User: A tryptophan sits near the start of my target, the regulatory protein RecX from Gallaecimonas kandeliae, and a nanobody is modelled against it. What surrounds that tryptophan?

Target sequence: MLAQGWLDHYRYAESAVRRLLHKGYGPLRIQAELGQKGIPGPVGKAALEEAAPDWLEQAQNAYNRRFRDAAIQDKNDWAKRARYLASRGFEPAQIRAVLAKADRP

Starting nanobody: QVQLQESGGGVVGPGGSLRLACAFSGRTPRVPFWAWFRQTPGEERDFVAAITKGGKGTSYGDFVEGRFTITRDNAKNTVNLQMNFLKPEDTADYYCAALVIGPRGELKIYWGQGTQVTVSS

Modelled complex:
């Protein structure tokens, strides 16, 4: 009975995850969007696990689409780029990894 | 047709333990998540626990209060429910459910036929 509603939720979650990954969103943003639609946590996590994204690659792609090869200019620029990636829903470790790579000489 | 098979139900005294298992009979399909429900006569099924394919997405019904643990054995494609400190109010039929992705991407929920757990003095 309740599990039938989870089937409908999974169908929605599967489609939403594909769309949100294509838009360059990270795991926190995708889970939040699913939660706002009333998708049970396990169902949303299942859909995300089935998509099997490489989160570092996803974060790197989002960074490259926005900043390309522009060198990080200063601490304020670094913080601005971190806030952008956070707004896309990436986790702090993912953000730090991407920015550490971009900040290499 | 593929069916879910529950096992491990039985009769146990208060404070006792049981381990339920759930597996597909026949060919093993792709299963993004599993869940356990329980039902007493005249009531709707209550959510007990769920687990994702990767094992990291677990959830439990409030009445579980840390007494049950759901785990997944990916090699055997089975899901287990370890039930500890059982109380008479845990007496119910326990049903396994699985969300299955078919070869063409079709989604289905399979239900087992249930396994009875009876906790009595």

Reply: The tryptophan is the target's W6, in a mostly helical site. Nearby are L2, A3, L7, Y10 and R11, and a second stretch supplies P42, V43, K45, A46 and the acidic E49 and E50. The nanobody meets them with all three CDR loops and some framework. Numbering is sequential along each chain, with no antibody scheme. Every complex here is a computed model, so each binding outcome is a prediction rather than a measurement.

User: Each round makes a swap in the running best, initially the starting nanobody. What does G54D in CDR2 do?

Reply: It ranks far lower and is dropped. The binder's G54 makes a backbone hydrogen bond to the target's E49, while the aspartate variant has no reliable pose. Placing one carboxylate beside another probably causes repulsion.

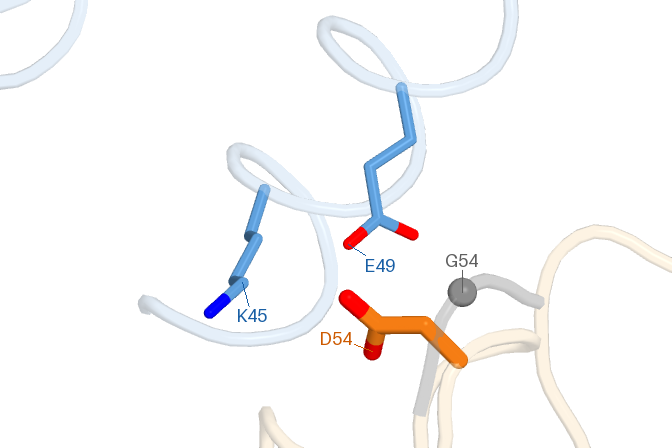
G54D near the target's K45 and E49, with the old side chain gray, the new one orange and target residues blue. In every panel, a dashed line is a polar contact in that particular model; the discussion ignores those that don't recur across predictions.

User: What about I109N in CDR3?

Reply: The ranking is about level, so I109 stays. Isoleucine lies against the target's A3 and L7. Asparagine gives up A3, keeps L7, and both touches and hydrogen bonds to W6, while the binder's T52 gains packing with the target's E49. The new contacts may offset the lost hydrophobic one.

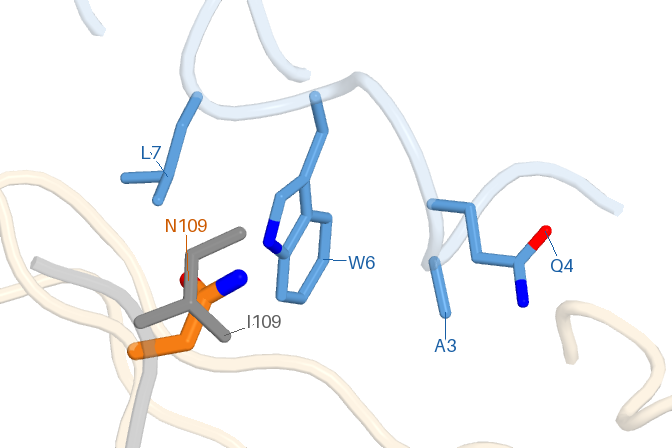
I109N with the target's A3, Q4, W6 and L7.

User: And A50L in CDR2?

Reply: It is predicted to bind worse, and alanine is kept. The binder's A50 fits against the target's W6 and P42. With leucine the complex is too uncertain to read, but a small gap between those two rings could well be overfilled.

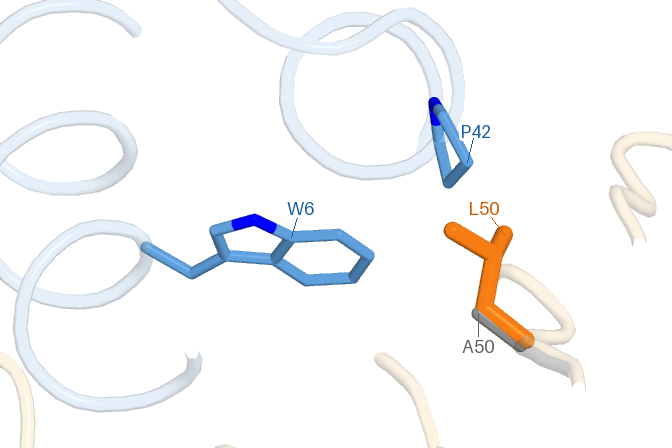
A50L, overlaid on the earlier pose, with the target's W6 and P42.

User: How does G57I fare, in the same loop?

Reply: Computed binding goes down, so it is set aside. Glycine only grazes the target's K45, whereas isoleucine packs against P42 and K45. The binder's F33 and L99 also gain the target's Y10 and L7, respectively. However, the binder's A50 loses P42, T52 loses K45, and G54 loses its hydrogen bond to E49. The added bulk seems to cost CDR2 its existing fit.

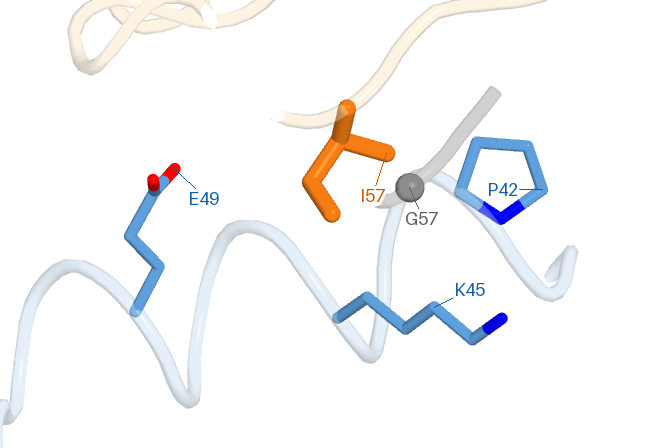
G57I with the target's P42, K45 and E49.

User: What happens with P32N in CDR1?

Reply: That ranks far worse, and proline remains. Its ring rests against the target's Y10 and E50. The asparagine variant cannot be placed with confidence; a polar amide may be a poor substitute for a nonpolar surface beside the tyrosine.

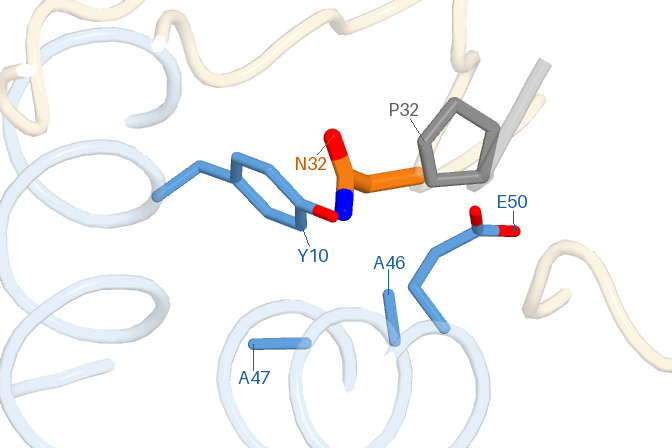
P32N, overlaid on the earlier pose, with the target's Y10, A46, A47 and E50.

User: And T52W in CDR2?

Reply: The swap is predicted to be very harmful and is not kept. Threonine nestles against the target's P42, K45 and A46 and hydrogen bonds to E49. Tryptophan yields no dependable pose. It lacks the hydroxyl and is probably too large for a spot so close to the helix.

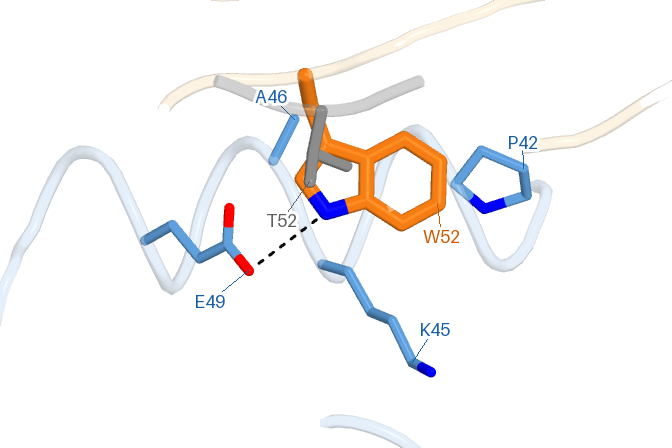
T52W with the target's P42, K45, A46 and E49.

User: What does R30Q do in CDR1?

Reply: It ranks lower, so arginine stays. The binder's R30 forms a salt bridge with the target's E50, which neutral glutamine cannot do. The variant's pose is uncertain, but the missing charge is a likely cause.

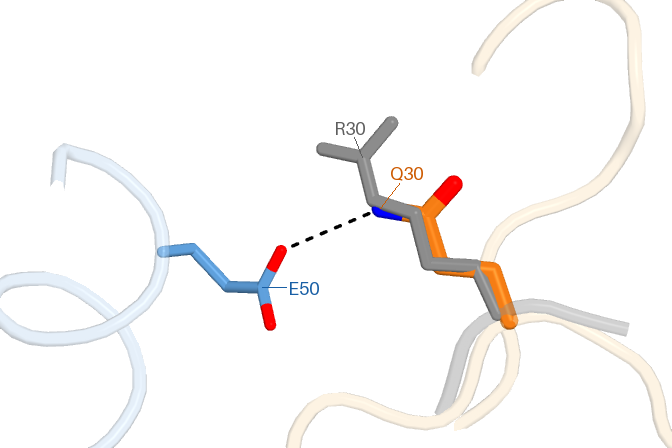
R30Q with the target's E50.

User: Back at position 52, how does T52A compare?

Reply: Computed binding falls, and T52 is retained. No trustworthy pose emerges, though alanine cannot supply threonine's side-chain hydrogen bond to the target's E49 and offers less surface to P42, K45 and A46. With both a larger and a smaller residue ranking lower, this position appears to suit a compact side chain bearing a hydroxyl.

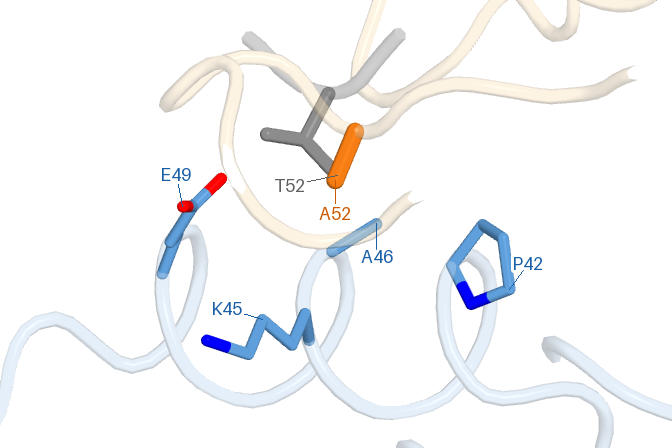
T52A with the target's P42, K45, A46 and E49.

User: What about L99Q in CDR3?

Reply: It is predicted to bind much worse and is discarded. Leucine leans on the target's Y10, while glutamine leaves the binding arrangement unresolved. The two are similar in size, so polarity is the likelier problem on this aromatic surface.

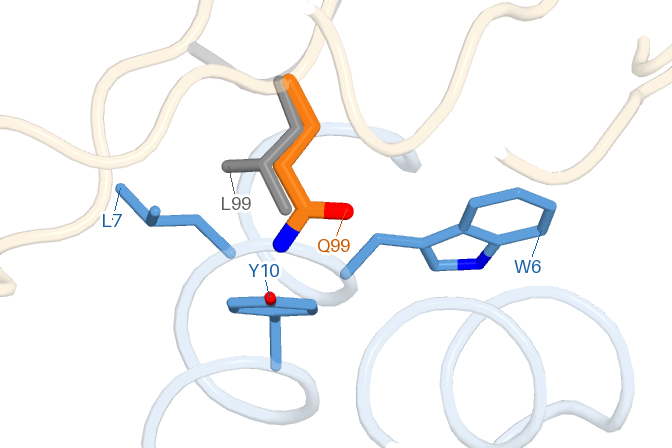
L99Q, overlaid on the earlier pose, with the target's W6, L7 and Y10.

User: And I109V?

Reply: Valine ranks worse, leaving isoleucine in place. Both touch the target's A3 and L7, so the contacts do not explain the drop. Shorter reach might matter, but since asparagine holds level here, hydrophobic bulk cannot be the whole story.

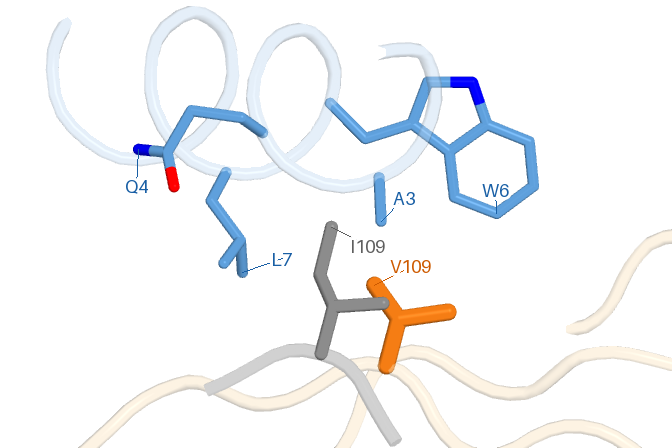
I109V with the target's A3, Q4, W6 and L7.

User: How does its neighbor respond to K108V?

Reply: The swap is predicted to be harmful, so lysine stays. The binder's K108 only brushes the target's L7, and the valine variant has no clear pose. So slight a contact explains little; an effect on the shape of CDR3 is possible.

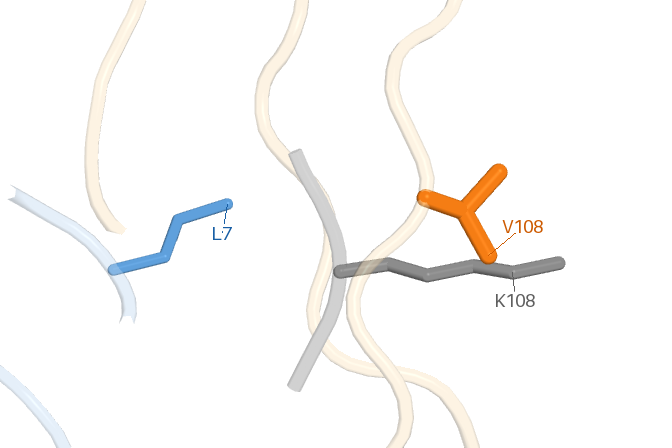
K108V with the target's L7.

User: What does P32V give?

Reply: Computed binding is essentially unchanged, and proline is kept. Valine preserves the packing with the target's Y10 and E50 and adds A46, while the binder's L99 picks up the target's L7. Proline's ring thus seems dispensable if another small nonpolar group takes its place.

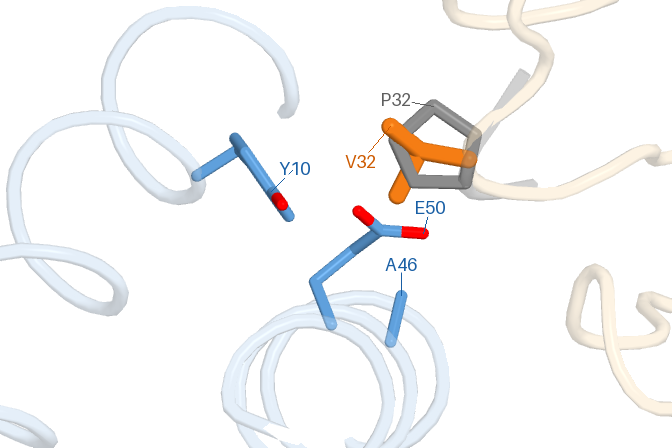
P32V with the target's Y10, A46 and E50.

User: And K53R in CDR2?

Reply: It ranks higher and becomes the running best. Lysine and arginine both form a salt bridge with the target's E50. With arginine, the binder's T52 also packs against the target's E49, and the binder's I101 reaches Y10. The broad guanidinium group can offer several hydrogen bonds to a carboxylate, which may seat the loops more snugly.

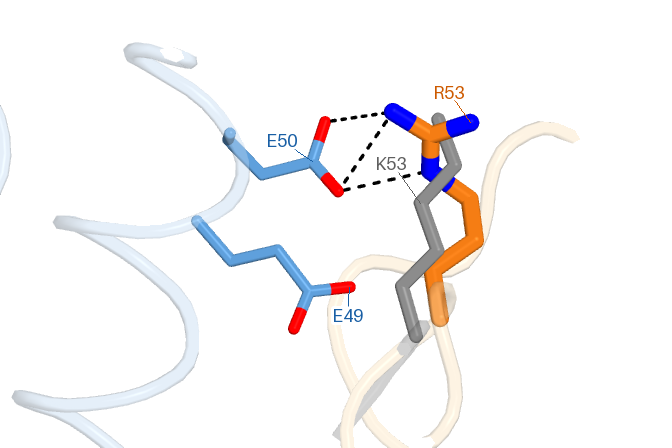
K53R with the target's E49 and E50.

User: With R53 in place, what does F33I do in CDR1?

Reply: It is predicted to be harmless but no help, so F33 stays. Isoleucine covers the same target residues, W6, V43 and A46. The binder's A35 gains the target's W6, and its F37 gains A3. This patch appears to accept a sizeable hydrophobic side chain with or without a ring.

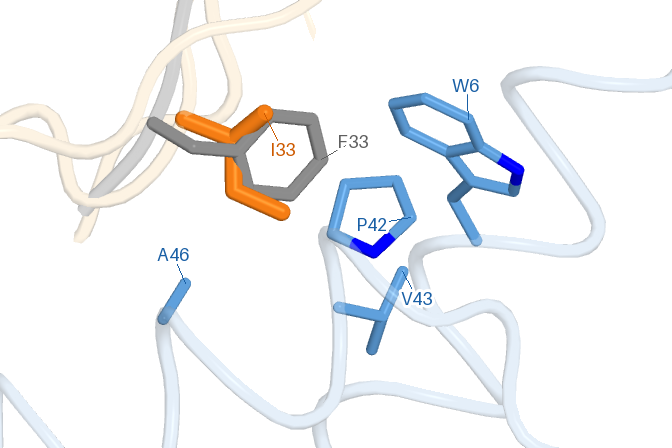
F33I with the target's W6, P42, V43 and A46.

User: What about G54T?

Reply: The ranking hardly moves, and glycine remains. Threonine keeps the backbone hydrogen bond to the target's E49 and adds a second hydrogen bond and packing there, while the binder's I101 loses the target's Y10. There is apparently room for a small neutral side chain, without net benefit.

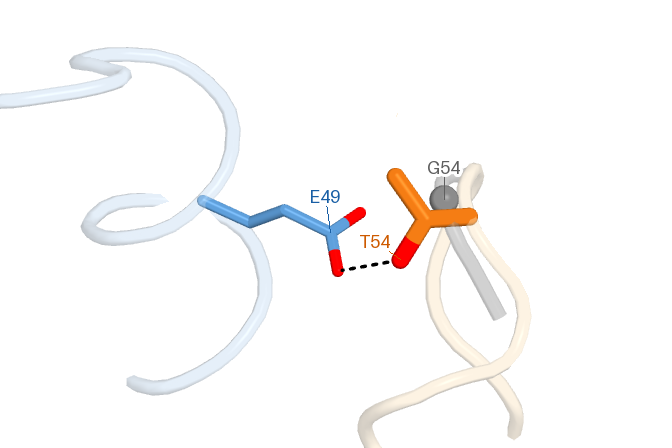
G54T with the target's E49.

User: And G54D, now alongside R53?

Reply: Computed binding drops sharply again, so it is not adopted. This time there is a pose to read: aspartate presses against the target's E49, bringing two negative charges together, and the backbone hydrogen bond is gone. The binder's F37 gains the target's A3, and its I101 loses Y10. Since threonine is tolerated, charge is a more convincing culprit than size.

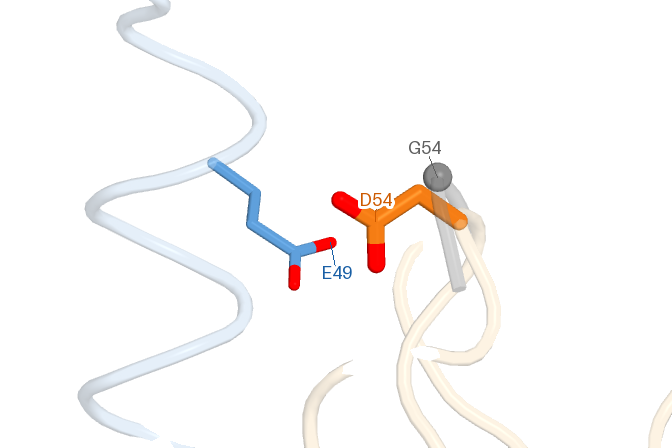
G54D with the target's E49.

User: How does P32W fare?

Reply: It ranks far below the running best and is dropped. Proline's contacts with the target's Y10 and E50 give way to an unreliable pose. The indole is probably more than the space between them can hold.

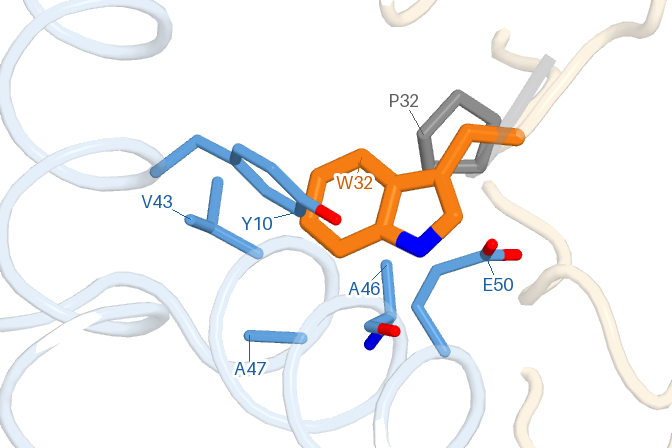
P32W, overlaid on the earlier pose, with the target's Y10, V43, A46, A47 and E50.

User: What happens with L107F in CDR3?

Reply: Phenylalanine is predicted to bind worse, so leucine is retained. Both lie against the target's L7, Y10 and R11, but the binder's I101 loses its contact with Y10. The larger, rigid ring may nudge CDR3 out of position without gaining a partner.

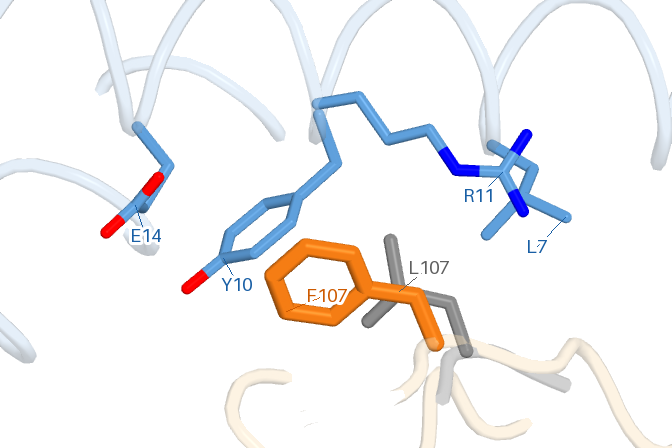
L107F with the target's L7, Y10, R11 and E14.

User: And P32L?

Reply: It ranks better and joins R53 in the running best. Like proline, leucine packs against the target's Y10 and E50. Around it, the binder's F33 gains the target's P42, and its A35 and A97 gain W6, while its F47 loses W6 and I101 loses Y10. Leucine plausibly fills the space more fully than proline or valine, without tryptophan's bulk or asparagine's polarity.

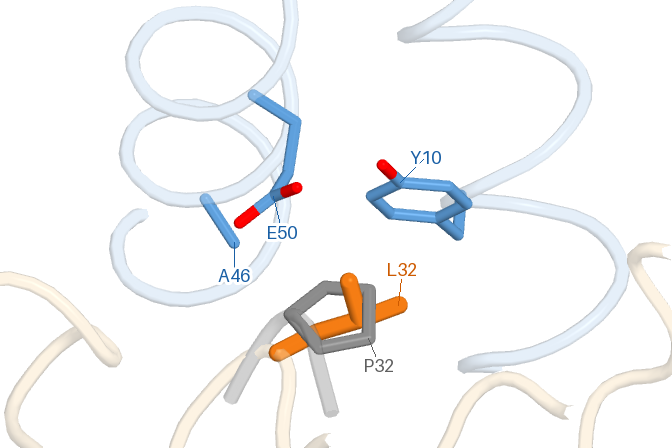
P32L with the target's Y10, A46 and E50.

User: Which design is best overall?

Reply: The one carrying P32L+K53R. It ranks far higher than the start, although its modelled interface is only moderately confident.

Final nanobody: QVQLQESGGGVVGPGGSLRLACAFSGRTPRVLFWAWFRQTPGEERDFVAAITRGGKGTSYGDFVEGRFTITRDNAKNTVNLQMNFLKPEDTADYYCAALVIGPRGELKIYWGQGTQVTVSS

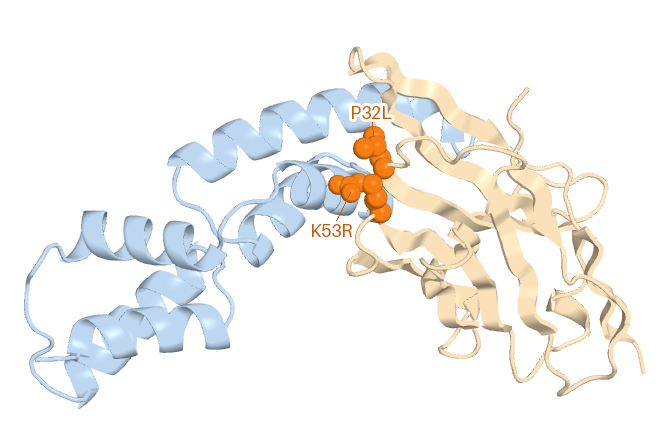
The whole final complex, with the target pale blue, the binder pale orange and the side chains that differ from the start as orange spheres.

User: What does this target want from a binder?

Reply: The predictions favor nonpolar side chains of measured size over the target's W6, L7 and Y10. On the binder, that means leucine at 32, 99 and 107, phenylalanine or isoleucine at 33, and a small alanine at 50, next to the target's P42. Position 109 accepts isoleucine or asparagine.

At the acidic end of the site, they favor arginines at binder positions 30 and 53 to pair with the target's E50. For the target's E49, they favor threonine at 52 and glycine or threonine at 54 to supply hydrogen bonds.

They disfavor a negative charge at binder position 54, losing the positive charge at 30, and polar amides at 32 or 99. Oversized residues at 32, 50, 52, 57 and 107 also rank lower, as do alanine at 52 and valine at 108 or 109. Extra contacts alone do not raise predicted binding; the favored swaps keep a residue's chemical role and appear to refine its fit.